# Shaping a nanobody against a Caballeronia transport-associated protein

A tryptophan sits in a loop of our target, a transport-associated protein from Caballeronia, just ahead of a helix bearing a phenylalanine and several arginines. What should a nanobody offer such a surface?

Target sequence: MNTLNVPRASVETPGAIEQARERIPTKGSPQSDNALFVEIEDTLKRDPRIVSKSTTANVHDGRVTLGGTVQSYSEKLAVCEAVRRMPGVASIDNCLVVELPFATRSTDAKVAADARAALKWEACLPDDAIQVLVEHGCVTLSGEVPWSFQRRLAERAIVPLMGITGIVNALRVSDRQIRMEVIAGIHAALRQAADIEADSIEVVVAESAVTLRGTVSSAAAKKFASDAVRSLDGVHTVRDEIRVSQETAGRTDKHR

Starting nanobody: EVQLVESGGGLVQPGGSLRLSCTASGMDISYNVVGWYRQAPGNQRELAATIYLDYYIKYADSVKGRFTISRDKNTVYLQMNSLKPEDTAVYYCHLLDPYSSPLDESYWGQGTQVTVSS

Here is the predicted structure of the unmutated complex.
């Protein structure tokens, strides 16, 4: 497990193959394809968000291809999420097709109007920063937002809208705030640890490359910090130079 | 356990001022999106002001120039000046944690009543 994805995996077009970010199995041996297939079917049956009965799964060496139809984009996401959590799933190709019931169909013009309204109501988004294009129920979001959470929030705001068959999130995040978002992500990932541990990590940002230095008390703290940074939009390279020690008293150097 | 405690509401005459505060416990809010929402009777809850990392500040058009959001450590303030009867509402403190799982988990206070009447 090495990714706290910002929602790049939510960029989809109708009929396009979706590549899920890898979730490496933590068990020793992989389950057989048949055992994994049975677990997938049982899991989908039990999930109350999943009402469609036309879904299919094809399993090959932990690679899962999801096919068939679902009744909404929200359901398409729910199926993929339910499968992604399962042990033994190495990757997912989400080939589910959204077939809207007649009652939930809408014109592209109406979907666009509803999406723009949803974005306007979303309080934390900048005004007039996001362009909306809708084609065959697939919503493309474009423009620039200052912070990575705003990119995710914009997509989240339109997922539940009627008439949506897909979302392409083409929003860009401004580079200038990367250092502050890295610091915030580290604190969030370590919120169970003392503030001293998060303060023991030095963050150096150059272009899209982030270097983490310092000393933490555990391999888990090191991993949480590194994973938090790898999930940020606009970070292409992470150098994890954090050391793990038995003692975290004081910082690795004195401030000032 | 995250808890948000609002205070500073009350009754005020038009043109008056109030200062709301929201103190978080169980969480360091320095890196959260923090804001004030309000809900008048019969209306949907709407943003009044939000602040993130002391750099991103947004106000609703209806309060811009009259309200000021600020943060000091684990307390968020809303200074409300030139109050109008239309500002009468329950005001809620809101935290959005952009790094939580599930993503963008949020927390709400219980609300504090602001009443502007002559």
């Amino acid at each position: 497990m090495n990714t706290l994805n910002v929602p790049r995996a939510s960029v989809e077009t109708p009929g396009a193959i979706e590549q899920a970010r890898e979730r490496i199995p933590t068990k020793g041996s992989p389950q057989s394809d048949n055992a994994l297939f049975v677990e997938i079917e049982d899991t989908l049956k039990r999930d109350p968000r999943i009402v469609s009965k036309s879904t299919t799964a094809n399993v090959h060496d932990g690679r899962v291809t999801l096919g068939g139809t679902v009744q909404s984009y929200s359901e398409k996401l729910a199926v993929c999420e339910a499968v992604r959590r399962m042990p033994g799933v190495a990757s997912i190709d989400n080939c589910l097709v959204v077939e809207l019931p007649f009652a939930t169909r809408s014109t592209d013009a109406k979907v666009a109007a509803d999406a723009r309204a949803a974005l306007k109501w979303e309080a934390c988004l900048p005004d007039d920063a996001i362009q909306v294009l809708v084609e065959h129920g697939c919503v493309t979001l474009s423009g620039e937002v200052p912070w990575s959470f705003q990119r995710r929030l914009a997509e989240r705001a339109i997922v539940p809208l009627m008439g949506i068959t897909g979302i392409v999130n083409a929003l860009r995040v401004s580079d200038r705030q990367i250092r502050m978002e890295v610091i915030a992500g580290i604190h969030a990932a370590l919120r169970q640890a003392a503030d001293i541990e998060a303060d023991s990590i030095e963050v150096v940002v150059a272009e899209s490359a982030v270097t983490l230095r310092g000393t933490v008390s555990s391999a888990a703290a090191k991993k949480f910090a590194s994973d938090a940074v790898r999930s940020l939009d606009g970070v292409h390279t992470v150098r994890d130079e954090i050391r793990v020690s038995q003692e975290t008293a004081g910082r690795t150097d004195k401030h000032r | 356990e995250v808890q948000l405690v609002e205070s500073g509401g009350g009754l005020v005459q038009p043109g008056g001022s109030l200062r709301l505060s929201c103190t978080a416990s169980g969480m360091d809010i320095s890196y959260n999106v923090v804001g004030w929402y309000r809900q008048a009777p019969g209306n949907q809850r709407e943003l009044a002001a939000t602040i993130y990392l002391d750099y991103y500040i947004k106000y609703a058009d209806s309060v811009k120039g009259r309200f000021t959001i600020s943060r000091d450590k684990n307390t968020v303030y809303l200074q409300m000046n030139s109050l109008k009867p239309e500002d009468t509402a329950v005001y809620y403190c809101h935290l959005l944690d952009p790094y939580s799982s599930p993503l963008d988990e949020s927390y709400w206070g219980q609300g504090t009543q602001v009443t502007v009447s002559s």

Every structure and binding outcome here is a computer prediction, not a measurement. Residues are numbered sequentially along each chain, without an antibody numbering scheme. Mutations are always in the binder, and each variant is built on and compared with the baseline, the best design so far. The starting nanobody has no reliably predicted position on the target.

## 1. Y52E/L53N/Y55I

Is Y52E/L53N/Y55I bad news for predicted binding?

Result: Yes, it is. The binder's CDR2 gives up aromatic rings and gains polar groups. Neither design docks convincingly, so no contact explains the decline.

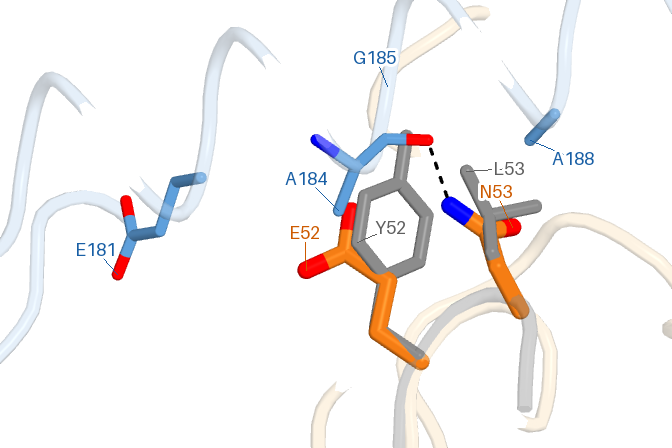
Y52E/L53N near target Glu181, Ala184, Gly185 and Ala188, with the old binder laid onto the new pose, old side chains gray, new ones orange and target residues blue. Throughout, dashed lines are the polar contacts of just the one model drawn; the text counts only contacts that most of the models share.

## 2. Y31N/L53W

Rank Y31N/L53W against the baseline: which is predicted to bind more strongly?

Result: The baseline. A ring leaves CDR1 and a larger one enters CDR2, but without a dependable pose we cannot say which matters.

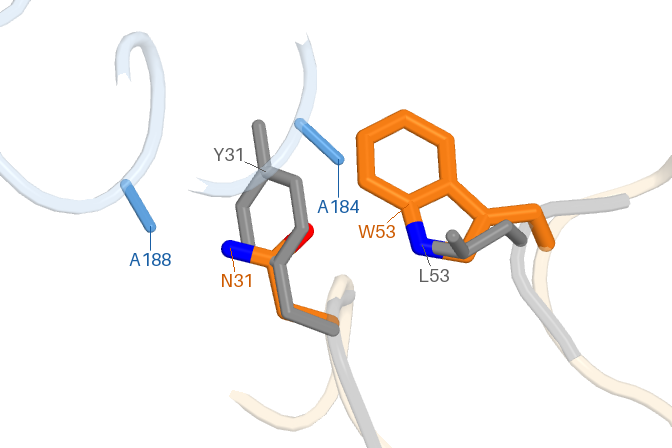
Y31N/L53W near target Ala184 and Ala188, with the old binder laid onto the new pose.

## 3. K58F/L96M/Y99Q

Is K58F/L96M/Y99Q a stronger binder than the baseline in the model?

Result: No, weaker. CDR2 trades a charge for a ring, while CDR3 takes on flexible side chains. The placement stays uncertain, and so does the cause.

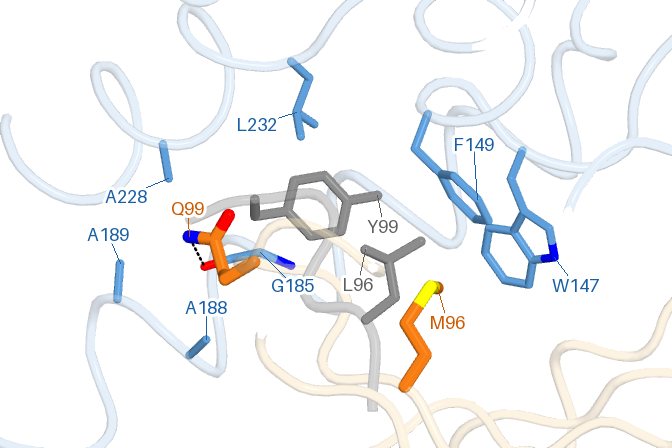
L96M/Y99Q with target Trp147, Phe149, Gly185, Ala188, Ala189, Ala228 and Leu232.

## 4. D28T/Y52F

Does D28T/Y52F spell trouble for predicted binding?

Result: No, it neither helps nor hurts. CDR1 loses a charge and CDR2 a hydroxyl, and the binder still finds no settled position.

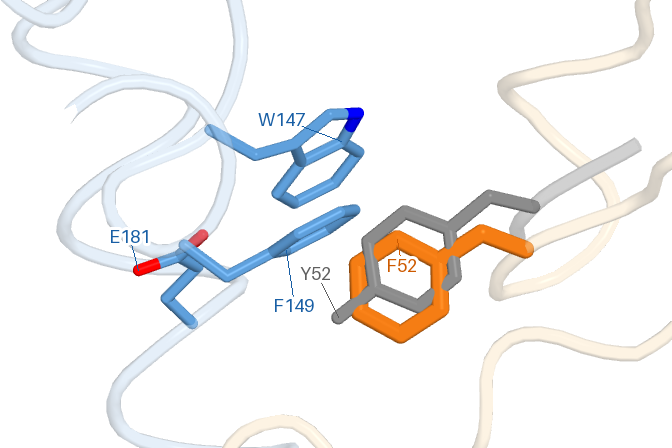
Y52F with target Trp147, Phe149 and Glu181.

## 5. S30D

Which should bind more strongly by prediction, S30D or the baseline?

Result: Neither; they look equivalent. This added negative charge in CDR1 does not anchor the binder on its own.

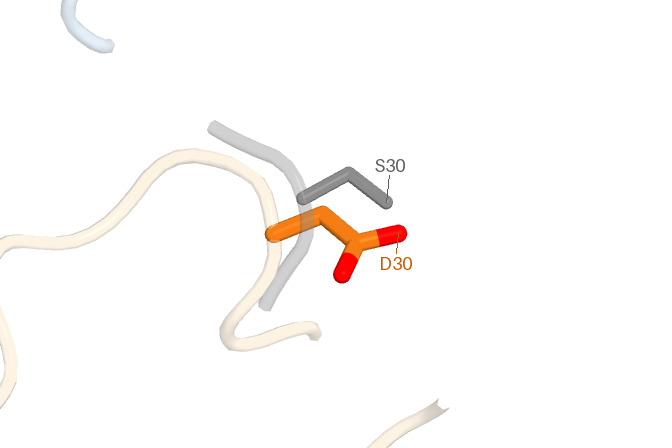
S30D, with no target residue close enough to draw.

## 6. K58W/D97Y/S100Y

Is K58W/D97Y/S100Y predicted to bind better than the baseline?

Result: No, worse. Aromatic rings can bury plenty of surface, but these bring no trustworthy pose and hence no contacts to interpret. Our baseline is still the starting sequence.

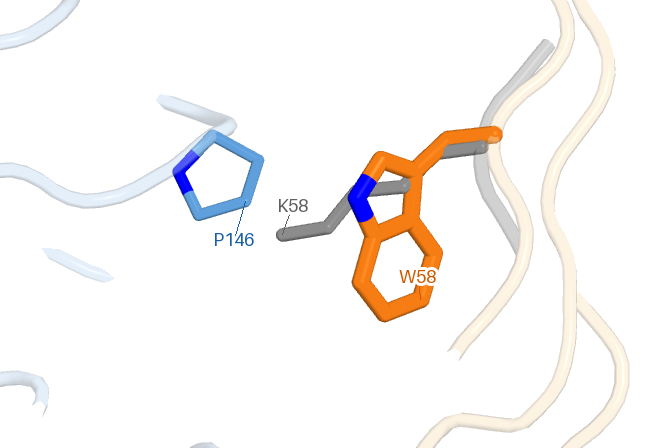
K58W near target Pro146, with the old binder laid onto the new pose.

## 7. S30D/P98V

Should we expect S30D/P98V to harm binding?

Result: No, the prediction improves, and a credible pose appears. In CDR3, binder Val98 packs against target Phe149, and its backbone hydrogen-bonds to target Arg152. Binder Asp30 makes no consistent contact.

Since S30D alone changed little, P98V seems to make the difference. Replacing proline frees the backbone, which may let the loop settle with a hydrophobic side chain against the ring. Both mutations enter the baseline.

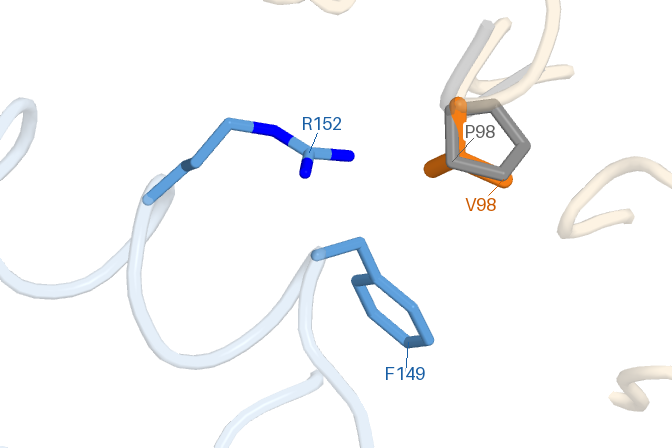
P98V with target Phe149 and Arg152.

## 8. Y52N

Set Y52N beside the baseline: which has the stronger computed binding?

Result: The baseline. Binder Tyr52 rests against target Trp147 and Phe149, and with asparagine the pose becomes unreliable again. A small polar amide probably cannot replace a ring against this aromatic pair.

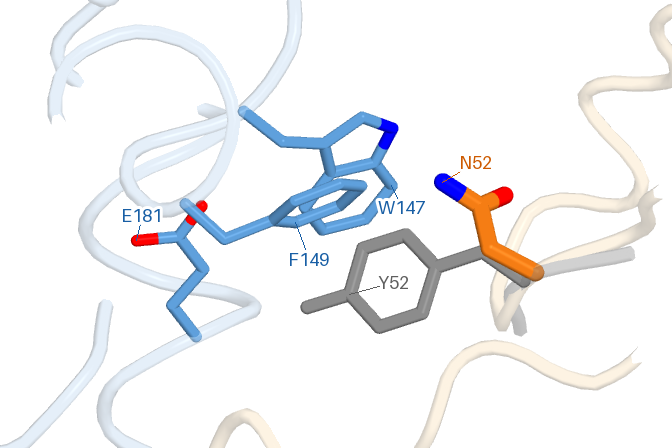
Y52N with target Trp147, Phe149 and Glu181.

## 9. Y52F/Y55F/E105G

Does Y52F/Y55F/E105G outdo the baseline in predicted binding?

Result: Yes, by a wide margin, and the pose shifts. Binder Phe52 keeps target Trp147 and Phe149 and adds Glu181. Binder Phe55 keeps target Met180 and adds Trp147. Binder Glu105 had no regular partner, and its replacement glycine only grazes target Arg156.

Elsewhere, binder Val98 and Tyr99 now pack against target Arg152, and binder Ser101 hydrogen-bonds to target Glu81. Binder Leu53 leaves target Trp147, and the hydrogen bonds from binder Lys58 to the target's Leu125 backbone and from the binder's Val98 backbone to target Arg152 disappear.

Rings without hydroxyls may bury more easily, and glycine may relax CDR3, but we cannot divide the credit. All three mutations are carried forward.

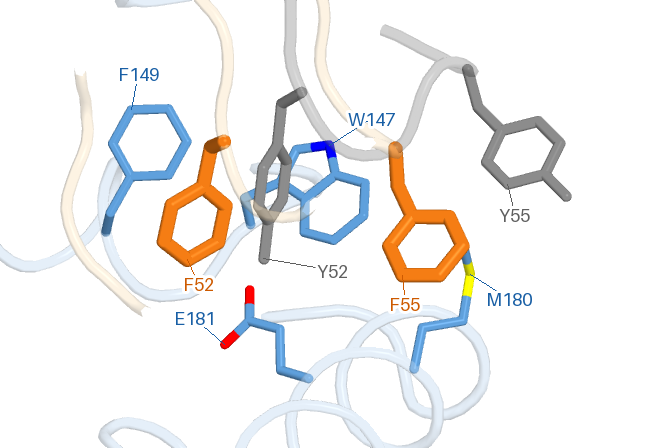
Y52F/Y55F with target Trp147, Phe149, Met180 and Glu181.

## 10. V33L

Is V33L a setback for modelled binding?

Result: No, it is a gain. Binder Val33 in CDR1 touches target Phe149, whereas leucine also reaches target Cys124, plausibly filling spare hydrophobic space. Binder Asp30 gains packing on target Ala188, although binder Phe52 leaves target Trp147 and binder Lys58 loses a hydrogen bond to the target's Ala123 backbone. Leu33 joins the baseline.

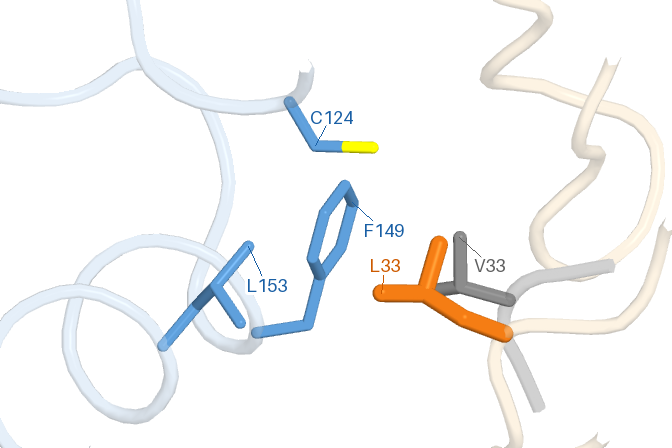
V33L with target Cys124, Phe149 and Leu153.

## 11. S101R

Between S101R and the baseline, which does the prediction favor?

Result: The baseline, by far. Binder Ser101 hydrogen-bonds to target Glu81 and, through its backbone, to target Arg156. Arginine loses those bonds and lies against target Arg152, positive beside positive.

The pose shifts, parting binder Asp30, Leu33 and Tyr56 from target Ala188, Phe149 and Trp147, respectively. Binder Phe52 regains target Trp147, and binder Lys58 bonds to the target's Leu125 backbone and forms a salt bridge with Asp127, but these do not compensate. Bulk and repulsion likely both count against arginine here.

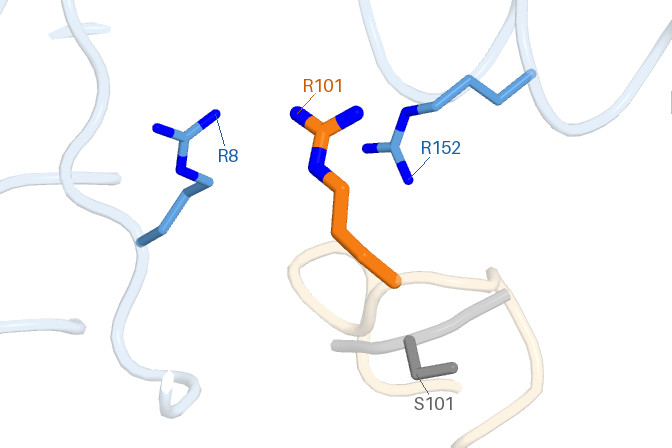
S101R near target Arg8 and Arg152, with the old binder laid onto the new pose.

## 12. K58L

Is K58L expected to bind more strongly than the baseline?

Result: No, about equally. Binder Lys58 only brushes target Ala123, while leucine packs against both Ala123 and Cys124. However, binder Asp30 loses target Ala188 and binder Val98 loses its packing on target Arg152, so the changes may cancel. Lys58 stays.

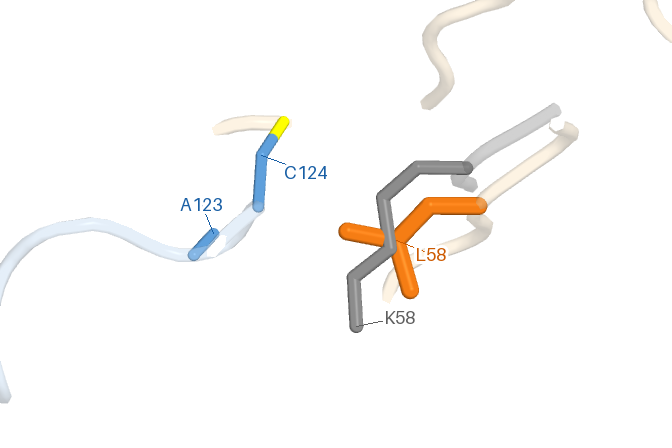
K58L with target Ala123 and Cys124.

## 13. N32K

Would N32K be unwelcome news for predicted binding?

Result: No, it is good news. Yet neither asparagine nor lysine at this CDR1 position holds a lasting contact with the target, and binder Val98 loses its packing on target Arg152. The contacts do not explain the gain. Lys32 enters the baseline.

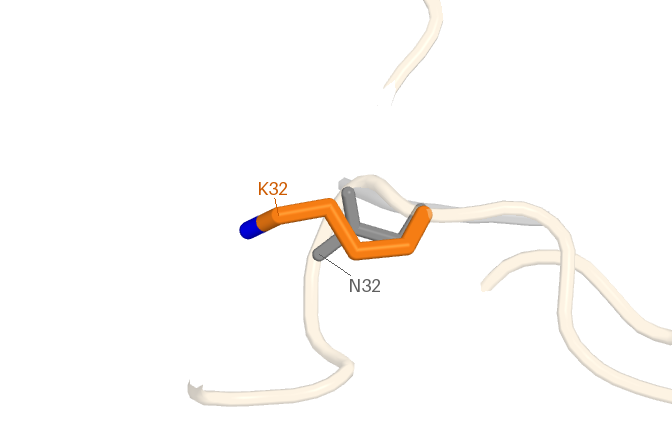
N32K, with no target residue close enough to draw.

## 14. D104R

Rank D104R against the baseline: which binds more tightly in the model?

Result: Neither; they come out about level. Binder Asp104 lies near the like charge of target Glu81. Arginine turns this into a salt bridge, but also presses against positively charged target Arg85, and binder Leu103 loses its packing on Glu81. The backbone hydrogen bond to target Arg156 survives. One repulsion seems to be traded for another, and Asp104 remains.

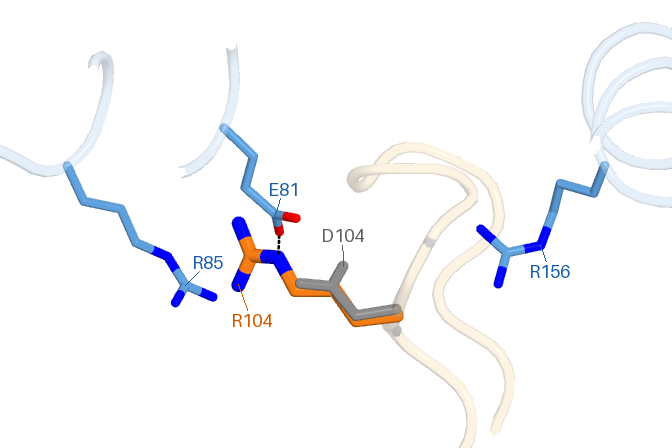
D104R with target Glu81, Arg85 and Arg156.

## 15. L53G

Does L53G make a stronger predicted binder than the baseline?

Result: No, an equivalent one. Removing the side chain of binder Leu53 forfeits its packing on target Ala184. Binder Phe55 exchanges target Met180 for Phe149, while binder Val98 gains packing on target Leu153 and a backbone hydrogen bond to Arg156. These adjustments may absorb the loss. We keep leucine.

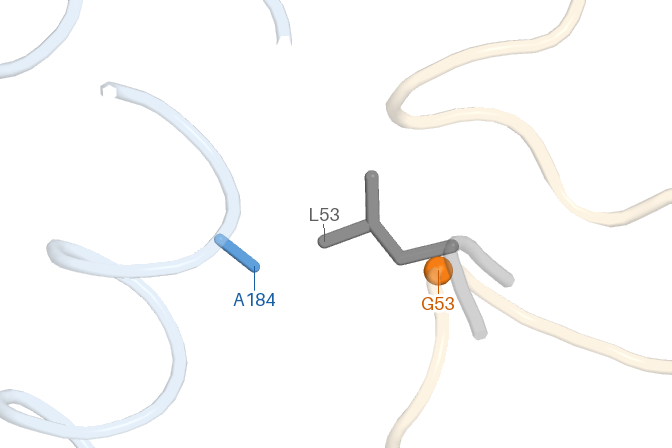
L53G with target Ala184.

## 16. F52Y

Is F52Y bad for computed binding?

Result: No, neither good nor bad. Either ring packs against target Phe149. Tyrosine also touches and hydrogen-bonds to target Glu181, while binder Tyr99 loses its hydrogen bond to target Ser148. Recall the decline with asparagine: the ring seems to matter, and the hydroxyl looks optional. Phe52 stays.

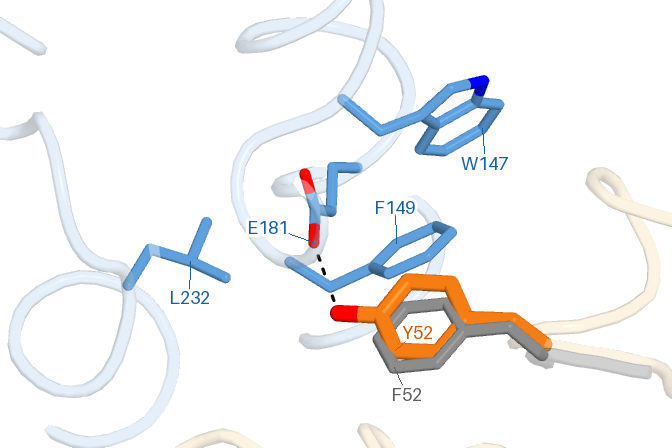
F52Y with target Trp147, Phe149, Glu181 and Leu232.

## 17. L53F

Which is predicted to hold the target more strongly, L53F or the baseline?

Result: Neither; they look alike. Phenylalanine extends the binder's packing from target Ala184 to Ala188, but binder Phe55 loses target Met180. With glycine, leucine and phenylalanine all faring similarly, position 53 appears to contribute little. Leu53 remains.

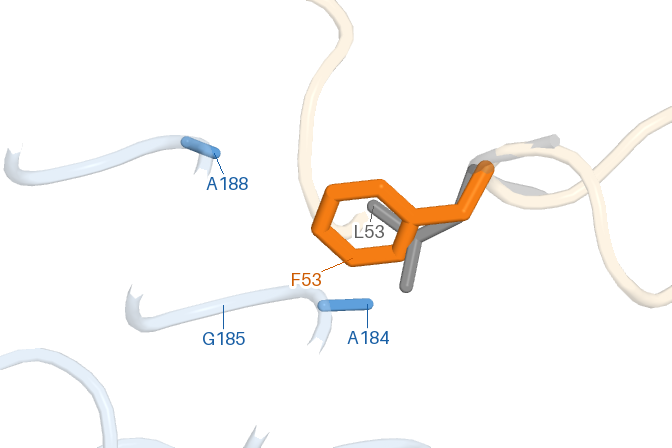
L53F with target Ala184, Gly185 and Ala188.

## What does this target want?

The best design is variant 13, which carries S30D/N32K/V33L/Y52F/Y55F/P98V/E105G. It is predicted to bind far better than the start, with a confidently modelled interface.

Final nanobody: EVQLVESGGGLVQPGGSLRLSCTASGMDIDYKLVGWYRQAPGNQRELAATIFLDFYIKYADSVKGRFTISRDKNTVYLQMNSLKPEDTAVYYCHLLDVYSSPLDGSYWGQGTQVTVSS

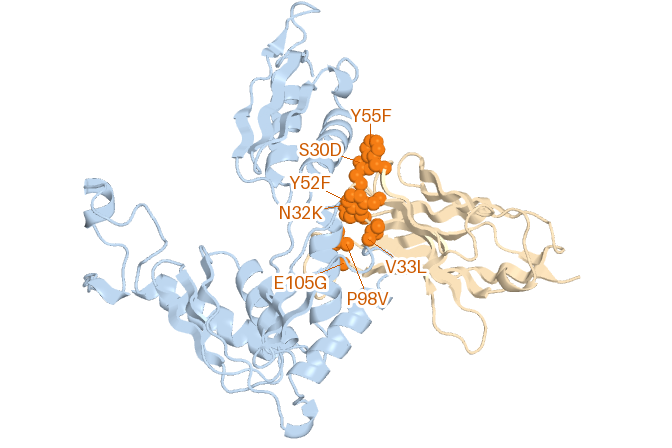
The final complex, with the target pale blue, the binder pale orange and side chains that differ from the start as orange spheres.

Above all, the predictions favor hydrophobic cover for target Phe149 and Trp147. Binder Leu33, Phe52, Tyr56, Val98 and Tyr99 surround Phe149, while binder Phe55 and Tyr56 cover Trp147. The best-supported choices are a ring at 52, leucine over valine at 33, and valine over proline at 98. Lysine at 32 is also favored, for unclear reasons.

Around this core, the model places polar anchors. Binder Tyr99 hydrogen-bonds to target Ser148 and Glu181, and small, neutral binder Ser101 to target Glu81. The binder's CDR3 backbone engages target Arg152 and Arg156. Binder Tyr31 bonds to the target backbone at Glu181 and Gly185, binder Asp30 pairs with target Arg191, and binder Leu103 lies along the target helix from Ser74 to Glu81. Of these side chains, only Ser101 is tested by a lone mutation in a docked design.

The predictions argue against a small polar residue at binder position 52 and, strongly, against arginine at 101, near target Arg152. Binder positions 53, 58 and 104 tolerate the single substitutions tried, but extra packing or a salt bridge there brings no predicted gain when other contacts give way.